# Minibinder substitutions against an LprI domain protein

The target is the lysozyme inhibitor LprI N-terminal domain-containing protein from Pseudomonadota.

Target sequence: MTKKIILSFLLLLSFFVSANGDNSETRMVLKKWGMAYCLEIYQKTESADEAGSARSGYFQLGEHSEQAYKNVKNYFNRVIPEDKRVMQATGKPNNLMRCLDVYESLEYEKVIRAQDKWIGTGME

Starting binder sequence: SLEEYFSSLSEEEQEAKAEELKEEILAAKKAGDQKAADKAVSALKKLNRIQPILGPKELEKIGLGV

Modelled complex:
């Protein structure tokens, strides 16, 4: 009796999780696009070509229209230069750290969610 | 669906369709018609799920700075 109820409850949880995740993967692809943009432009290492390739890949795997990418780009272009933190040893910024911290921030998550209006805007 | 239509095409037809969409995107961008550009880009992305992913230089050639 109890094992059947628990199994039924777990199946219901699976349905709820699936229904609640409709935009989450699409948002994650745009979020990764922004990280790739940040690495390409601000970290500027010998891996910049690979970051640019990843950016192009996440654009093509994504479902947002072009305006979403402009908004994300503009966000990074505002917040990365505003970060004044420097490494004690060098006195210079660490742009990898800045990119990672923006990527994990609640403000960036809000920016990504705000782009939902650009999902699927291609006319069929 | 558009995905089903693209999947039904031969590899050569898919490549031809991809070139048509790239030209359509470039023309729409030159005309300043962002709605037409968005539509063509959406179709190209669906086709690219079964075609090789374009690099940054190829996207720049068709007016996409993404």
């Amino acid at each position: 009796m109890t094992k059947k109820i628990i199994l039924s409850f777990l199946l219901l949880l699976s349905f709820f999780v699936s229904a609640n995740g409709d935009n989450s993967e699409t948002r994650m692809v745009l979020k990764k696009w922004g990280m790739a943009y940040c690495l390409e432009i601000y970290q500027k290492t010998e891996s910049a070509d690979e970051a640019g390739s990843a950016r192009s890949g996440y654009f093509q795997l994504g479902e947002h229209s072009e305006q979403a990418y402009k908004n994300v780009k503009n966000y990074f272009n505002r917040v990365i230069p505003e970060d004044k933190r420097v490494m004690q040893a060098t006195g210079k910024p660490n742009n990898l750290m800045r990119c990672l911290d923006v990527y994990e921030s609640l403000e960036y998550e809000k920016v990504i969610r705000a782009q939902d209006k650009w999902i699927g805007t291609g006319m069929e | 669906s558009l995905e089903e239509y693209f999947s039904s095409l031969s590899e050569e037809e898919q490549e031809a369709k991809a070139e048509e969409l790239k030209e359509e995107i470039l023309a729409a961008k030159k005309a300043g018609d962002q709605k037409a550009a968005d539509k063509a880009v959406s179709a190209l992305k669906k086709l690219n799920r079964i075609q090789p992913i374009l690099g940054p230089k190829e996207l720049e050639k068709i007016g996409l700075g993404v």

None of these binders has been made or assayed; all structures and binding effects are predictions.

## 1. K57E

Binder Lys57, in helix 4, has no stable contact with the target. Reversing its charge is predicted to be harmless but no help, so the starting design remains the current lead. Glu57 finds no partner either, which probably explains the indifference.

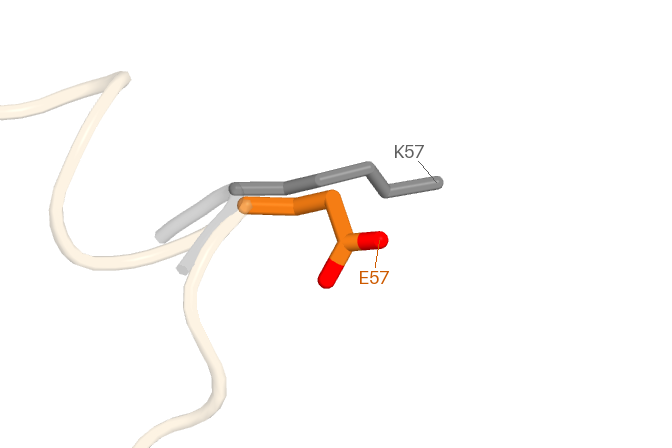
K57E, with no target residue near enough to draw; close-ups show old side chains in gray, new ones in orange and target residues in blue. Only one of the repeated predictions is pictured each time, with dashes for its possible hydrogen bonds; only those that persist from model to model count as bonds in the text.

## 2. K46R

Lys46, in binder helix 3, also lacks a steady target partner. Arginine is expected to leave affinity about the same and is not kept. It grazes target Met123, probably too lightly to matter, while binder Leu54 and Pro56 lose contact with target Gln60 and Ser53, respectively.

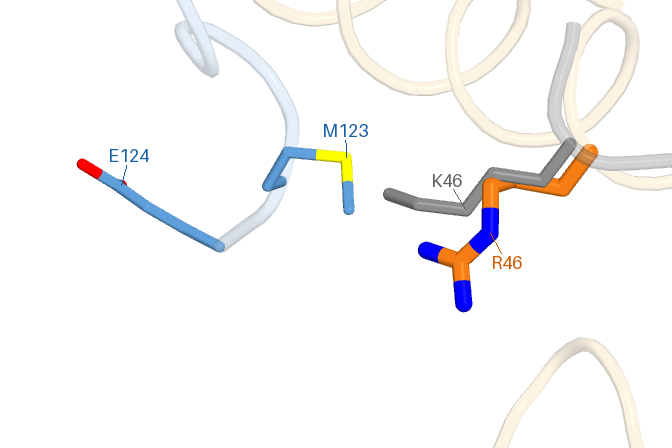
K46R beside target Met123 and Glu124.

## 3. L64Y

Binder Leu64, in helix 4, rests against target Phe59. Tyrosine is predicted to be helpful, and this mutant becomes the current lead.

The binder shifts, and Tyr64 meets target Trp33, Glu66 and Tyr69. Binder Lys39, Arg49 and Lys57 gain contacts, while Lys45 and Asn48 lose hydrogen bonds. A longer uncharged side chain may suit this partly aromatic patch, though the shift could also contribute.

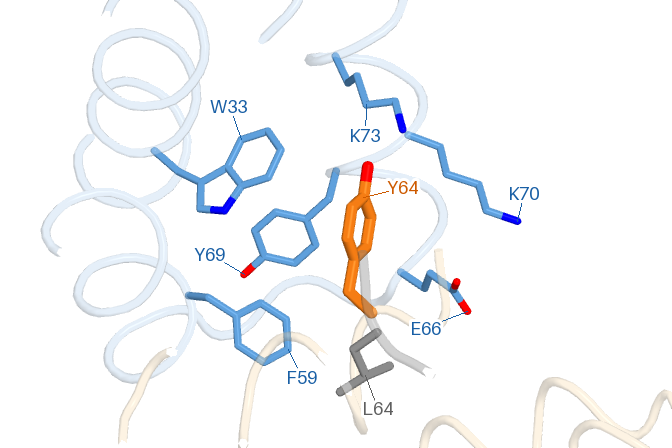
L64Y among target Trp33, Phe59, Glu66, Tyr69, Lys70 and Lys73.

## 4. S42I

Ser42, in binder helix 3, lies against target Met123. Isoleucine is expected to reduce affinity sharply and is dropped. The mutant cannot be placed reliably on the target, perhaps because a branched side chain needs more room than this spot offers.

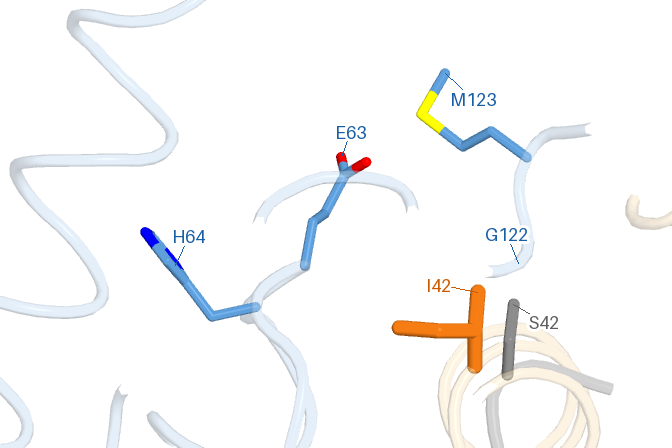
S42I near target Glu63, His64, Gly122 and Met123.

## 5. K29L

From helix 2, binder Lys29 forms a salt bridge with target Glu66. The substitution is predicted to be harmful, so lysine stays. Leu29 makes no lasting target contact, and the lost charge pair seems to outweigh a regained hydrogen bond from binder Asn48 to target Gln60.

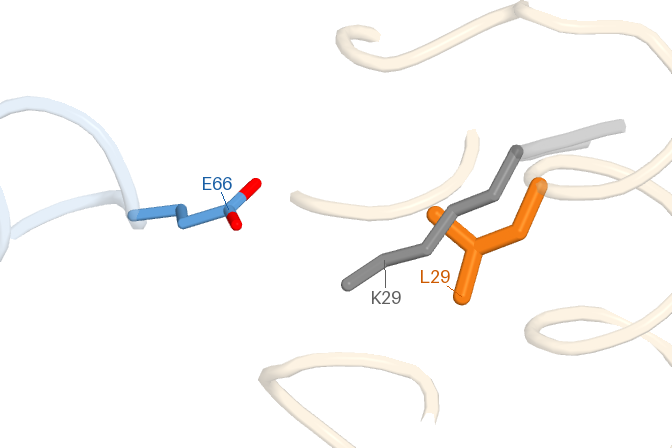
K29L opposite target Glu66.

## 6. N48Q

In the current lead, Asn48 of helix 3 only brushes target Gln60. Lengthening it to glutamine is predicted to be very harmful, and asparagine is retained. No dependable binding mode emerges, so contacts cannot explain the result; the extra methylene may be hard to accommodate.

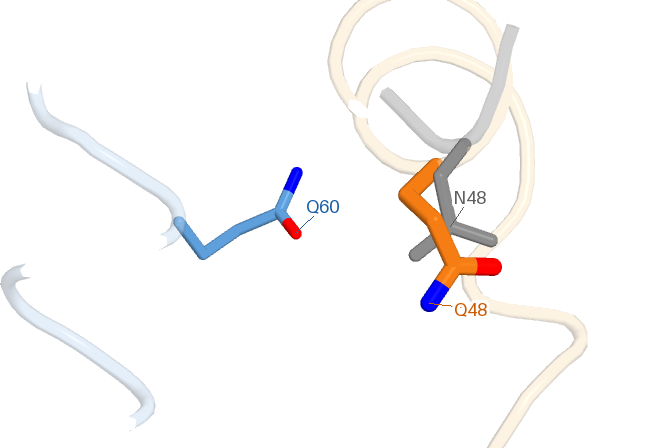
N48Q next to target Gln60.

## 7. D38N

Binder Asp38, in helix 3, touches target Ser65 and sits near the like charge of Glu66. Neutralizing it is expected to reduce affinity, and the mutant is set aside. Asn38 still touches Ser65, while binder Lys57 loses contact with target Ser56. Relieving repulsion would normally help, and the contacts offer no clear explanation.

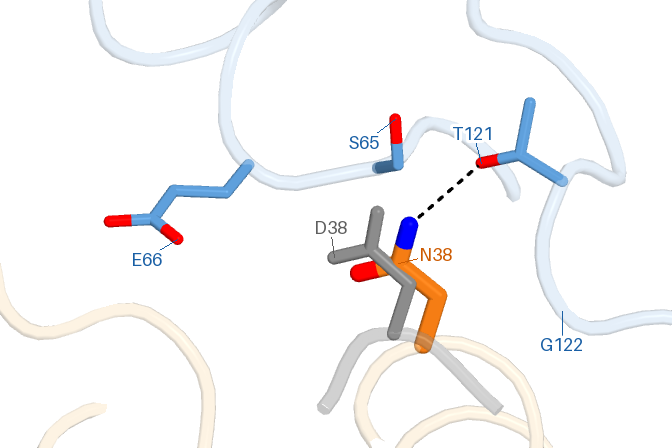
D38N with target Ser65, Glu66, Thr121 and Gly122.

## 8. Y64M

Binder Tyr64 lies against target Trp33, Glu66 and Tyr69. Methionine is expected to enhance affinity and is carried forward. Met64 keeps Glu66 and Tyr69 and trades Trp33 for Phe59, while binder Pro56 gains contact with target Gln60. The flexible, nonpolar chain may succeed by combining leucine's hold on Phe59 with much of tyrosine's reach.

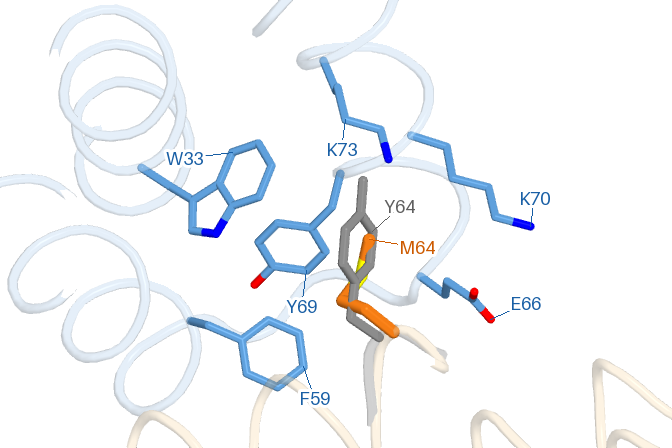
Y64M among target Trp33, Phe59, Glu66, Tyr69, Lys70 and Lys73.

## 9. K29G

This substitution removes the binder side chain that pairs with target Glu66. It is predicted to be harmful, leaving the current lead in place. Gly29 has no steady target contact. Glycine can destabilize a helix, but the similar result with leucine points to the missing salt bridge.

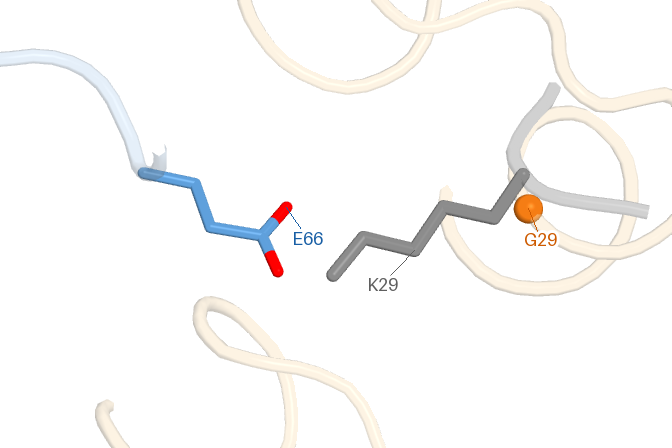
K29G opposite target Glu66.

## 10. M64E

Binder Met64 nestles against target Phe59, Glu66 and Tyr69. Glutamate here is expected to reduce affinity, so methionine stays. Glu64 keeps Phe59 and forms salt bridges with target Arg55 and Lys73, but leaves Glu66 and Tyr69; binder Pro56 also loses target Gln60. The new charge pairs apparently cannot repay the lost packing.

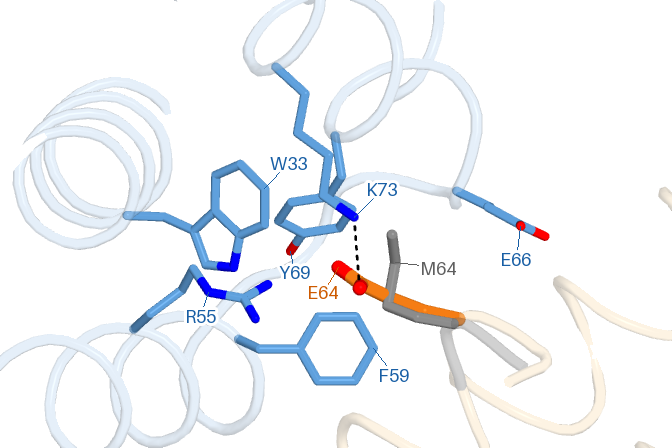
M64E, with the old binder overlaid on the new pose, near target Trp33, Arg55, Phe59, Glu66, Tyr69 and Lys73.

## 11. R49F+M64L

Arg49, in binder helix 3, skims target Gln60 through Glu63, while binder Met64 contacts target Phe59, Glu66 and Tyr69. Together the substitutions are predicted to be very harmful, and neither is kept.

No reliable complex is obtained. Restoring Leu64 undoes an earlier gain, yet the starting design forms an interface with that leucine and differs from this mutant only at position 49. Phe49 therefore probably adds to the damage, perhaps by crowding a polar target loop.

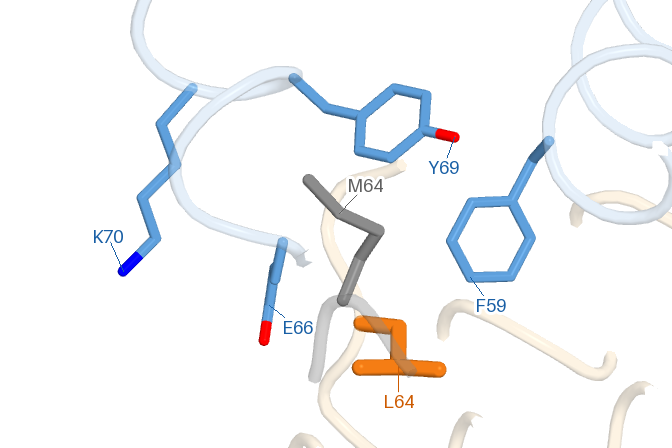
The M64L substitution near target Phe59, Glu66, Tyr69 and Lys70.

## 12. G63Y

Binder Gly63, in helix 4, makes glancing contact with target Phe59 and Glu66. Tyrosine is predicted to be harmless, without displacing the current lead. Tyr63 leans on both residues and hydrogen-bonds to the Glu66 backbone. Losses elsewhere may cancel the gain: binder Asp38 leaves target Ser65, and binder Leu59 leaves target Gln60.

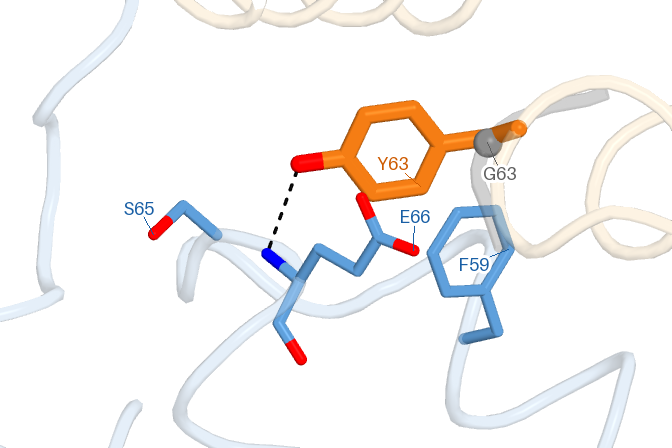
G63Y beside target Phe59, Ser65 and Glu66.

## 13. K57S

Binder Lys57 now just reaches target Ser56. Serine is expected to make little difference to affinity and is not adopted. Ser57 keeps the same faint contact, suggesting that this side chain contributes little here.

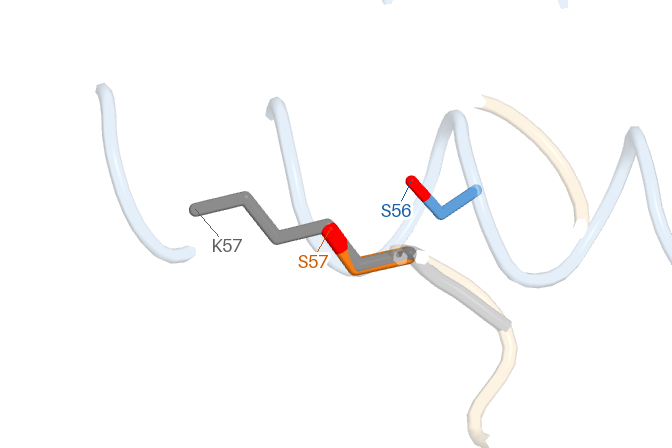
K57S next to target Ser56.

## 14. R49T

Binder Arg49 has only marginal contact with target Gln60, Leu61, Gly62 and Glu63. Shortening it to threonine is predicted to be harmless, and the current lead stands. Thr49 has no steady partner, and binder Pro56 loses target Gln60. Arginine seems dispensable in this background, so the trouble with phenylalanine more likely reflects its bulky ring than the lost charge.

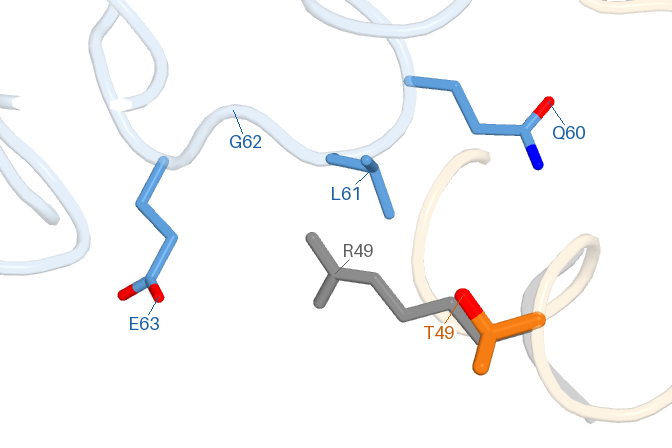
R49T facing target Gln60, Leu61, Gly62 and Glu63.

## 15. Q51N+P56V

Gln51, in a binder loop, has no stable target contact; Pro56, in binder helix 4, sits against target Ser56 and Gln60. The pair is expected to enhance affinity, and this mutant becomes the current lead.

Asn51 remains unengaged, while Val56 keeps both of proline's partners and adds target Gly57. Binder Lys45 gains a hydrogen bond to target Tyr69, and binder Arg49 a salt bridge to target Glu63. Valine may better cover the small residues of the target helix, but neither substitution is tested alone, so the credit stays with the pair.

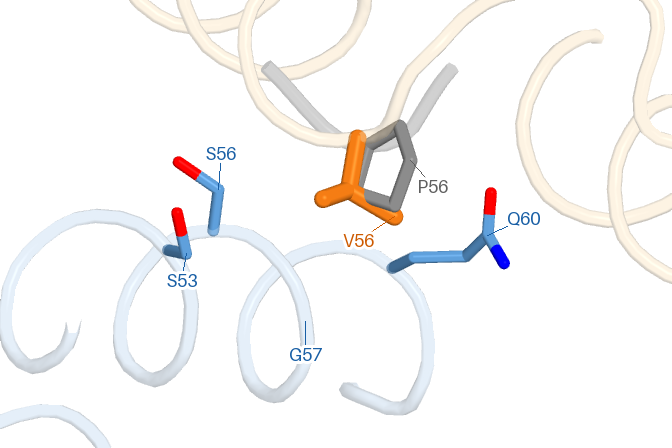
P56V against target Ser53, Ser56, Gly57 and Gln60.

## 16. K46R

In this background, binder Lys46 lightly touches target Met123. Arginine is again predicted to be harmless and is not kept. Its contact with Met123 is equally slight, and new contacts from binder Ser42 to target Gly122 and from the binder Lys45 backbone to target Gln60 apparently add little.

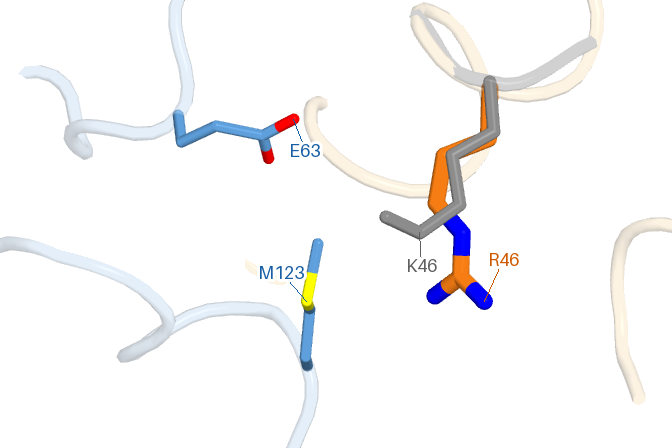
K46R beside target Glu63 and Met123.

## What the target favors

The best design is mutant 15, which carries Q51N+P56V+L64M relative to the start. Together these substitutions are expected to enhance affinity greatly.

Final binder sequence: SLEEYFSSLSEEEQEAKAEELKEEILAAKKAGDQKAADKAVSALKKLNRINPILGVKELEKIGMGV

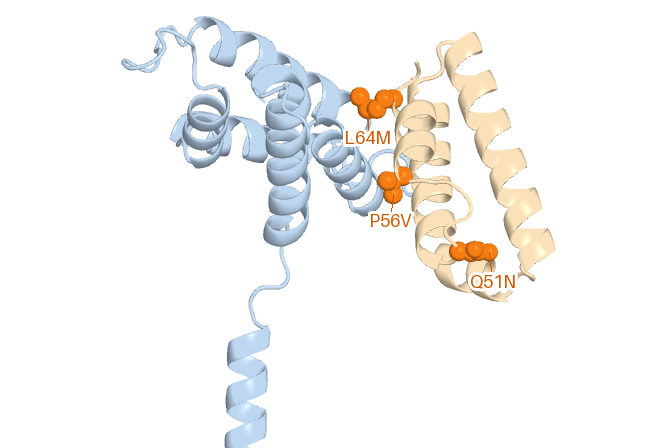
The final complex, with the target pale blue, the binder pale orange and side chains that differ from the start as orange spheres.

In the modelled complex, binder helix 4 supplies much of the packing: Val56, Leu59 and Met64 cover target Ser56, Gly57, Phe59, Gln60, Glu66 and Tyr69. Binder Lys45, Asn48 and Arg49 in helix 3 add hydrogen bonds around target Phe59, Gln60, Gly62 and Tyr69. Binder Lys29, Arg49, Lys57 and Glu60 form salt bridges with target Glu66, Glu63, Asp49 and Arg55, respectively. Binder positions 45, 59 and 60 are never varied, so their importance rests on contacts alone.

On the binder, the predictions favor a long, flexible, nonpolar side chain at 64, a positive charge at 29, and Val56 together with Asn51. They also favor keeping Asp38 and the compact polar residues Ser42 and Asn48. They disfavor larger side chains at 42 and 48, glutamate at 64, loss of the Lys29 salt bridge, and probably an aromatic ring at 49. Positions 46, 57 and 63 tolerate the substitutions tried without benefit, even where new contacts appear.